Engineer: The starting design is an antibody Fv against the Arf-GAP domain of Saccharomyces cerevisiae GTS1, numbered sequentially along each chain.

Target: DRELKELINSSENANKCGECGNFYPTWCSVNLGVFLCGRCASVHRKVFGSRDDDAFSNVKSLSMDRWTREDIDELVSLGGNKGNARFWNPKNVPFPFDGDDDKAIVEHYIRDKYILGKFRYDEIKPED

Starting design: VH: QVQLQESGPGLVKPSETLSLTCTVSGFITDEYYWHWVRQAPGKGLEWLGVIVLGAGAVYNTPFTSRLTISVDTSKNQFSLKLSSVTAADTAVYYCARRLGQYFKHWGQGTLVTVSS VL: EIVLTQSPDFQSVTPKEKVTITCRASQSVDTSLHWYQQKPDQSPKLLIKHASILASGIPSRFSGSGSGTDFTLTINSLEAEDAATYYCQQGFSQPRTFGQGTKLEIK

In silico complex, binder last:
Amino acid sequence: DRELKELINSSENANKCGECGNFYPTWCSVNLGVFLCGRCASVHRKVFGSRDDDAFSNVKSLSMDRWTREDIDELVSLGGNKGNARFWNPKNVPFPFDGDDDKAIVEHYIRDKYILGKFRYDEIKPED
Amino acid sequence: QVQLQESGPGLVKPSETLSLTCTVSGFITDEYYWHWVRQAPGKGLEWLGVIVLGAGAVYNTPFTSRLTISVDTSKNQFSLKLSSVTAADTAVYYCARRLGQYFKHWGQGTLVTVSS
Amino acid sequence: EIVLTQSPDFQSVTPKEKVTITCRASQSVDTSLHWYQQKPDQSPKLLIKHASILASGIPSRFSGSGSGTDFTLTINSLEAEDAATYYCQQGFSQPRTFGQGTKLEIK
Repeated sequence: DRELKELINSSENANKCGECGNFYPTWCSVNLGVFLCGRCASVHRKVFGSRDDDAFSNVKSLSMDRWTREDIDELVSLGGNKGNARFWNPKNVPFPFDGDDDKAIVEHYIRDKYILGKFRYDEIKPED
Repeated sequence: QVQLQESGPGLVKPSETLSLTCTVSGFITDEYYWHWVRQAPGKGLEWLGVIVLGAGAVYNTPFTSRLTISVDTSKNQFSLKLSSVTAADTAVYYCARRLGQYFKHWGQGTLVTVSS
Repeated sequence: EIVLTQSPDFQSVTPKEKVTITCRASQSVDTSLHWYQQKPDQSPKLLIKHASILASGIPSRFSGSGSGTDFTLTINSLEAEDAATYYCQQGFSQPRTFGQGTKLEIK
């Protein structure tokens, strides 16, 4: 869809994975407002459960899943990759590139970010 | 450790199609990016393109009209077809698997010579 | 596309010497600049990822530095087996691009 391509390439998203910065993300967590490369999408699915409606991170494929107007509007309202970073990682904790070929290390980073909220100044209570 | 192995004819006639297959010892999944890179004799490395399972292929600009990359998950293989070849397409062809931003896993490479 | 220019193209070196190879990007790649070693008739082997992080199994005599557009690969005490061609590669954007290579030979 033209709108999705424009959104991915916008300054908010920069055609990059919102977790590790890898160019050309092929997935998106719609409800967390973040575009994801294949590795980070796999980690989201493992940490937060399968691709269910009720998953804490609802990961959709950019090419294989159906994208609705509501999905796009939600991503815009969340602010995309930049919005995700402002809310979940205001401390700017770097992605663990030292061990980026070890998915367990990436899993711990993602758990710290979203489950434990360690990268926020406030303890919990994201406005949903 | 995953291993990648290129196979296919080492000699291709001009104007014909160069066809190679990369066989993967593990599974082809959508969490990795599956690339082809080539190296002409005495020259540097040239990225050709990438395929992601379920998301399709992206080709380097000079090759968009001639290159097709495809995948067969039942055989754990992904393939390259380069049509209308000339002597300039003589090179060692590598397949590679990418997880992040760099290429950690490479095949051993296969030389393809384009000659009459 | 992002062009990577390495320097020098070729260097003849003596064992135990310090060797420095540079890679300059035509526009910023942040820290997405990676280094490979390629020996004759072999596939490339990852040395340094993300500008400065040593890949698993690579000897500590190899190091990397830089960010943005200017990057350096250093071999602090050259060994004979380090005779090879070295390439930088950016992972910042598509198309993925490589430097033209730097060939090191032993005197």

How does it sit?

Analyst: All structures and binding outcomes here are computed, not measured. VH Glu31 meets target Arg39, Ser42 and Lys103, and VH Leu99 also touches Arg39. VH Arg98, VL Gln94 and VH Val58 line the target's Asn22-Phe23-Tyr24 loop. VL His50 and Ile53 rest on target Phe97, while VH Lys104 and VL Lys49 form salt bridges with target Asp101.

Engineer: What does VH glutamine 101 to leucine do?

Analyst: Predicted affinity falls sharply. Glutamine grazes target Cys20, Gly21 and Asn22; leucine packs against Asn22, and VL Lys49 loses its bridge to target Asp101. A hydrophobic side chain may suit this polar spot poorly.

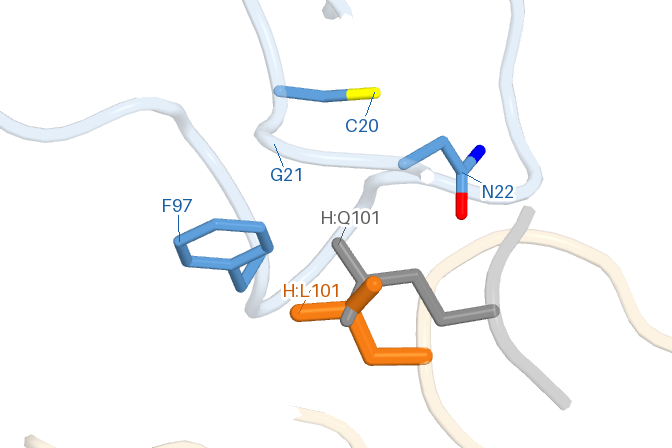
VH glutamine 101 to leucine near target Cys20, Gly21 and Asn22, with the old side chain gray, the new orange and target residues blue. Only one of the repeated predictions is pictured each time, with dashes for its possible hydrogen bonds; a bond that most other predictions lack is treated as absent in the text.

Engineer: And VL arginine 96 to methionine?

Analyst: Predicted affinity rises, making this candidate the incumbent, on which later substitutions build. Methionine lies against target Phe23, which arginine hardly reaches, and a flexible nonpolar chain plausibly suits that ring. VH Tyr33 and Val50 also gain packing with target Cys37 and Tyr24, respectively.

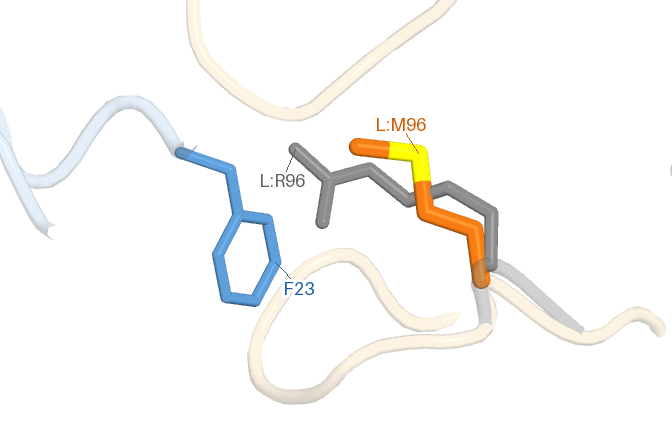
VL arginine 96 to methionine by target Phe23, with the old binder superimposed on the new pose.

Engineer: What about VL lysine 49 to glutamine?

Analyst: It scores about level with the incumbent, so lysine stays. This framework position keeps its hydrogen bond to the target's Phe97 backbone and trades a salt bridge, now with Asp100, for packing on Phe97.

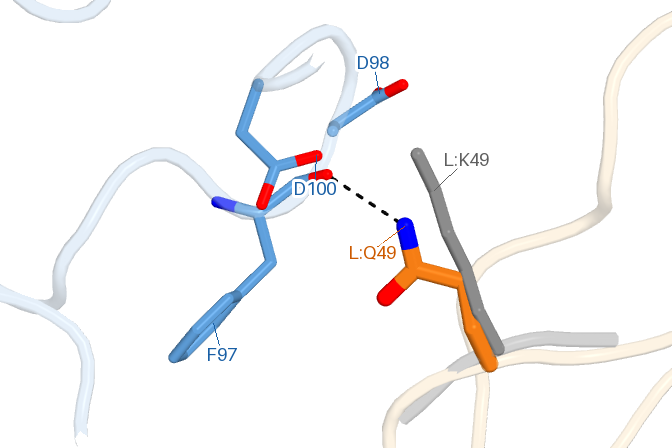
VL lysine 49 to glutamine near target Phe97 and Asp100.

Engineer: VH tyrosine 33 to methionine?

Analyst: Predicted affinity is far lower. This CDR-H1 tyrosine hydrogen-bonds to the target backbone at Phe23 and Tyr24 and rests against Tyr24 and Cys37. With methionine, the binder cannot be placed reliably, which suggests tyrosine is an anchor.

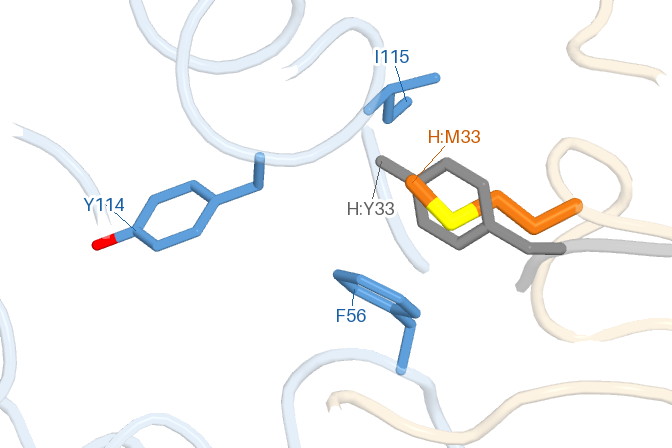
VH tyrosine 33 to methionine with target Phe56, Tyr114 and Ile115, the old binder overlaid on the new pose.

Engineer: How does VL lysine 49 to arginine fare?

Analyst: It scores below the incumbent. Arginine keeps lysine's contacts and adds a bridge to target Asp101, but VH Glu31, Tyr33 and Val50 each lose some packing. Those losses may outweigh the extra charge pairing.

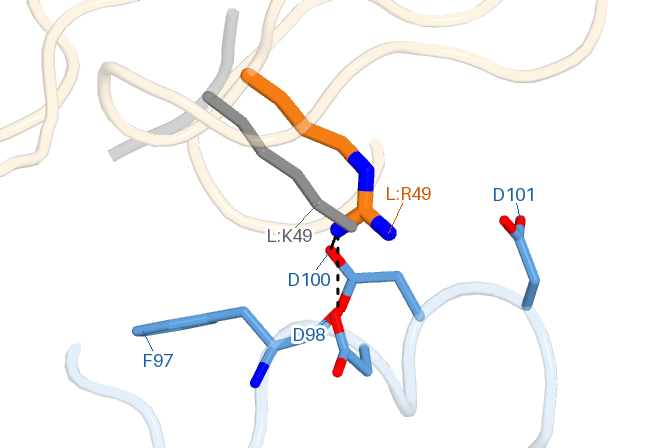
VL lysine 49 to arginine beside target Phe97, Asp100 and Asp101.

Engineer: And VH leucine 53 to serine?

Analyst: Predicted affinity falls steeply. This CDR-H2 leucine only brushes target Thr26, yet serine leaves the pose uncertain. The contacts don't explain it; perhaps leucine supports the loop's shape.

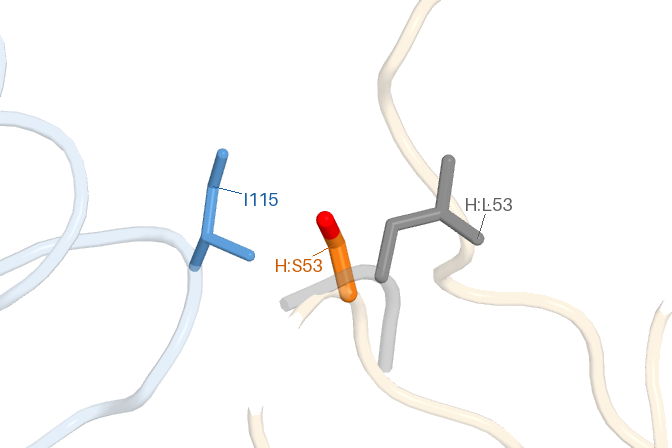
VH leucine 53 to serine with target Ile115, the old binder overlaid on the new pose.

Engineer: VH valine 58 to isoleucine?

Analyst: Predicted affinity is essentially unchanged, and valine stays. Either CDR-H2 side chain packs against target Tyr24, though with isoleucine, VH Tyr33 and Val50 stop doing so.

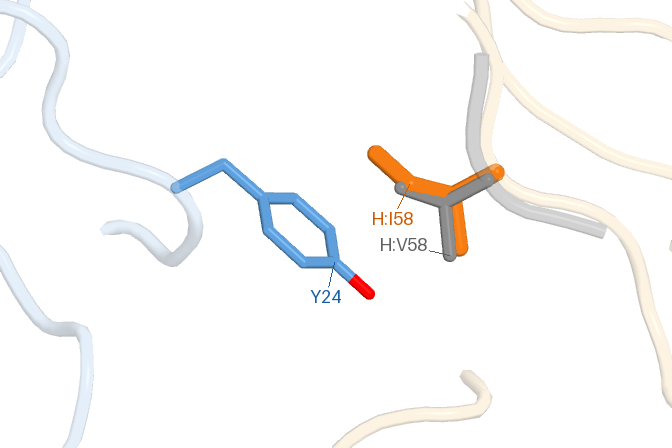
VH valine 58 to isoleucine beside target Tyr24.

Engineer: What happens with VH glutamate 31 to aspartate?

Analyst: Predicted affinity is lower. Aspartate keeps the bridge to target Lys103 and the packing on Arg39, but loses the Ser42 hydrogen bond and Gly38 contact. The charge is the same, so glutamate's longer reach from CDR-H1 probably matters.

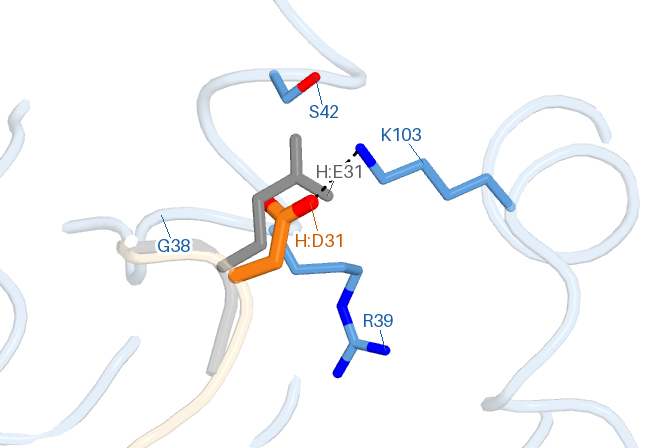
VH glutamate 31 to aspartate among target Gly38, Arg39, Ser42 and Lys103.

Engineer: And VH arginine 98 to glutamate?

Analyst: This candidate scores above the incumbent and replaces it. In CDR-H3, arginine by now only skims target Asn22, Phe23 and Tyr24, and glutamate skims just Asn22. Hydrogen bonds are lost elsewhere, so the contacts don't account for the gain.

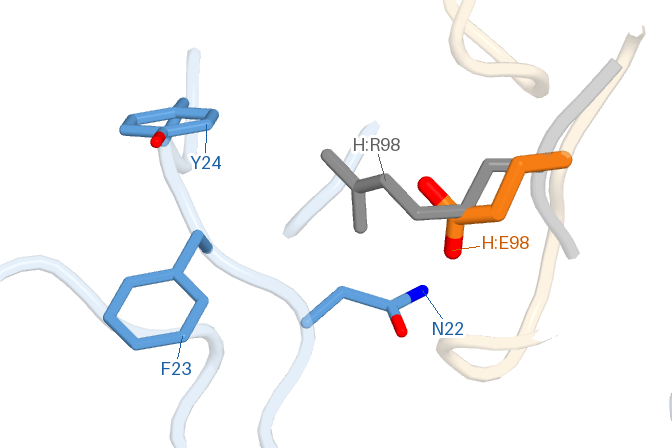
VH arginine 98 to glutamate near target Asn22, Phe23 and Tyr24.

Engineer: VH lysine 104 to histidine?

Analyst: Predicted affinity holds steady, and lysine remains. Its salt bridge from CDR-H3 to target Asp101 gives way to a faint touch, so that pairing appears dispensable.

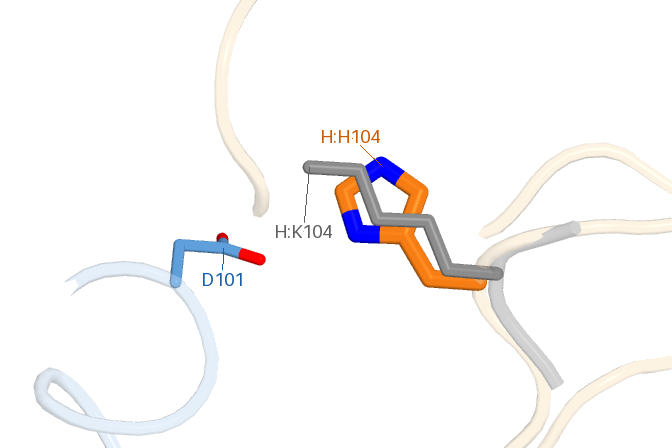
VH lysine 104 to histidine by target Asp101.

Engineer: What about VL histidine 50 to methionine?

Analyst: It roughly ties with the incumbent and isn't kept. Both residues press on target Phe97 from CDR-L2, while gains and losses among the VH contacts may cancel.

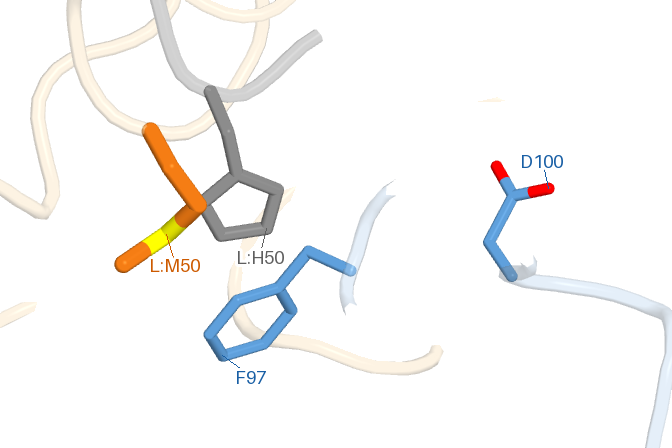
VL histidine 50 to methionine near target Phe97 and Asp100.

Engineer: VH leucine 99 to glutamate?

Analyst: Predicted affinity falls. This CDR-H3 leucine lies against target Arg39 and Asp100. Glutamate gives up that packing and brings a negative charge close to target Asp101, which likely repels it.

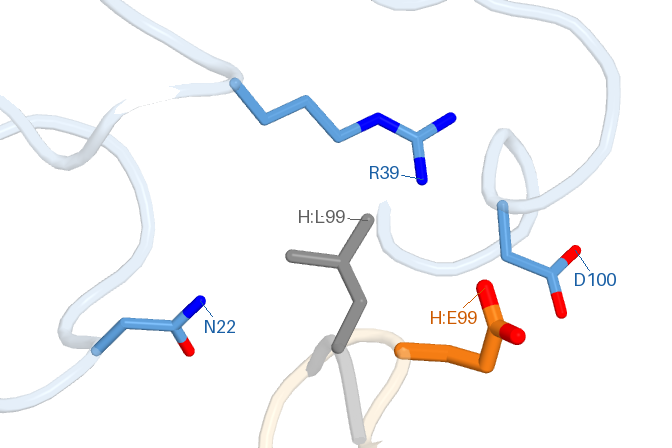
VH leucine 99 to glutamate among target Asn22, Arg39 and Asp100.

Engineer: How about VL phenylalanine 92 to tyrosine?

Analyst: Predicted affinity is much the same, so phenylalanine stays. In the incumbent, this CDR-L3 residue grazes target Lys16 and Phe23. Tyrosine hydrogen-bonds to Lys16, but through its backbone rather than its added hydroxyl.

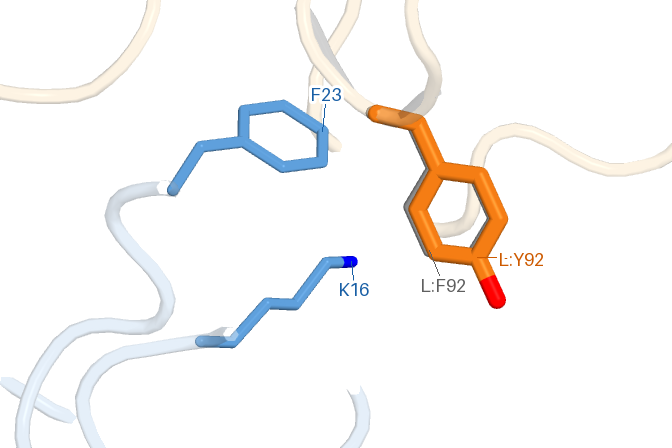
VL phenylalanine 92 to tyrosine beside target Lys16 and Phe23.

Engineer: And VH leucine 99 to phenylalanine?

Analyst: The candidate scores on a par with the incumbent, which stands. The ring keeps leucine's contacts with target Arg39 and Asp100 and adds Cys20 and Phe95. Given the glutamate result, hydrophobic character seems to matter more here than size.

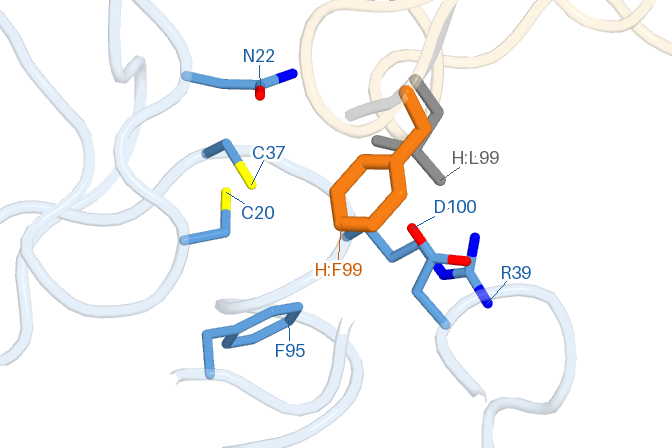
VH leucine 99 to phenylalanine among target Cys20, Arg39, Phe95 and Asp100.

Engineer: VH alanine 55 to valine?

Analyst: Predicted affinity hardly moves, and alanine is retained. It lightly touches target Tyr24 and Thr26 from CDR-H2; valine packs against Tyr24 without evident benefit.

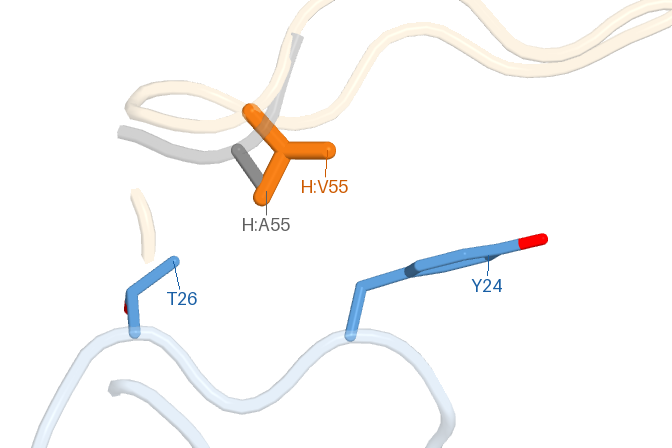
VH alanine 55 to valine near target Tyr24 and Thr26.

Engineer: What does VH glutamine 101 to serine do?

Analyst: Predicted affinity stays about level, so glutamine remains. Serine loses the hydrogen bond to the target's Gly21 backbone and only brushes Asn22. Set against leucine in the starting design, this hints that polarity matters more than length at this CDR-H3 position.

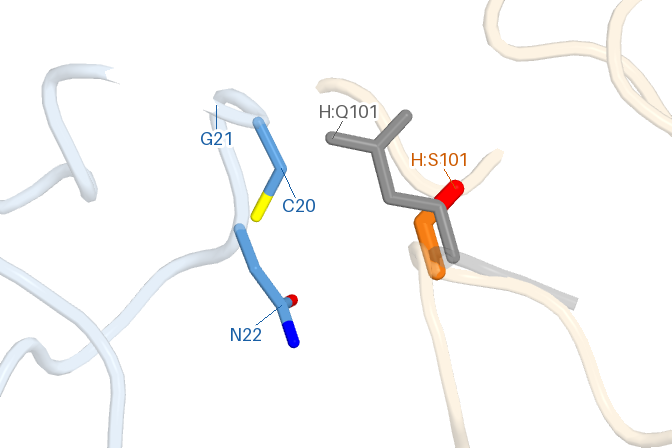
VH glutamine 101 to serine beside target Cys20, Gly21 and Asn22.

Engineer: And VH glycine 100 to tyrosine?

Analyst: Predicted affinity is higher, and this candidate becomes the incumbent. Glycine offers a backbone hydrogen bond to target Asn22. Tyrosine instead nestles among target Cys20, Arg39, Phe95, Phe97 and Asp100, plausibly filling a partly aromatic hollow beside CDR-H3. Target Arg39 also gains a salt bridge with VH Glu31 and a hydrogen bond with VH Tyr32.

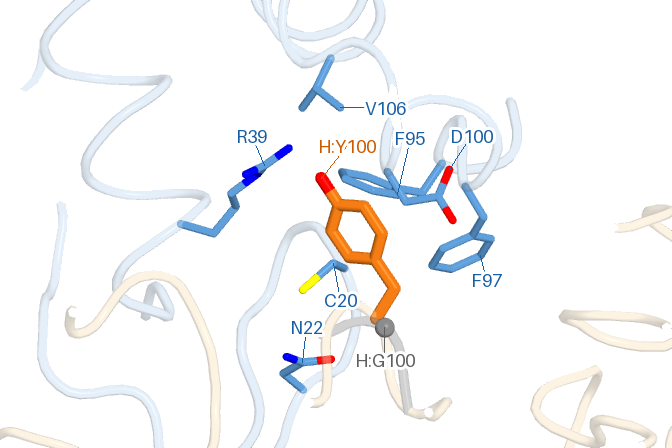
VH glycine 100 to tyrosine among target Cys20, Arg39, Phe95, Phe97 and Asp100.

Engineer: Which design is best overall?

Analyst: The one carrying VL Met96, VH Glu98 and VH Tyr100. It scores far above the start, and its interface is predicted with confidence.

Final design: VH: QVQLQESGPGLVKPSETLSLTCTVSGFITDEYYWHWVRQAPGKGLEWLGVIVLGAGAVYNTPFTSRLTISVDTSKNQFSLKLSSVTAADTAVYYCARELYQYFKHWGQGTLVTVSS VL: EIVLTQSPDFQSVTPKEKVTITCRASQSVDTSLHWYQQKPDQSPKLLIKHASILASGIPSRFSGSGSGTDFTLTINSLEAEDAATYYCQQGFSQPMTFGQGTKLEIK

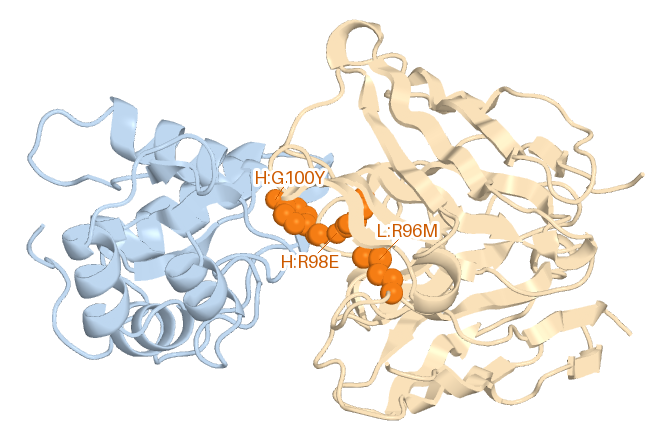
The whole final complex, with the target pale blue, the binder pale orange and side chains that differ from the start as orange spheres.

Engineer: So what does this target want from a binder?

Analyst: The predictions favor covering its aromatic residues: tyrosine at VH 100 against target Phe95 and Phe97, methionine at VL 96 on Phe23, and tyrosine at VH 33 bonded to the Phe23 and Tyr24 backbone. They favor glutamate at VH 31, long enough to span target Arg39, Ser42 and Lys103. In CDR-H3, they prefer glutamate over arginine at VH 98, a hydrophobic residue at VH 99 and a polar one at VH 101.

They argue against methionine at VH 33, serine at VH 53, aspartate at VH 31, leucine at VH 101, and an acid at VH 99 near target Asp101. Salt bridges to that acidic patch seem to buy little: those from VL Lys49 and VH Lys104 can each go without clear cost, and arginine at VL 49 lowers predicted affinity despite its added bridge.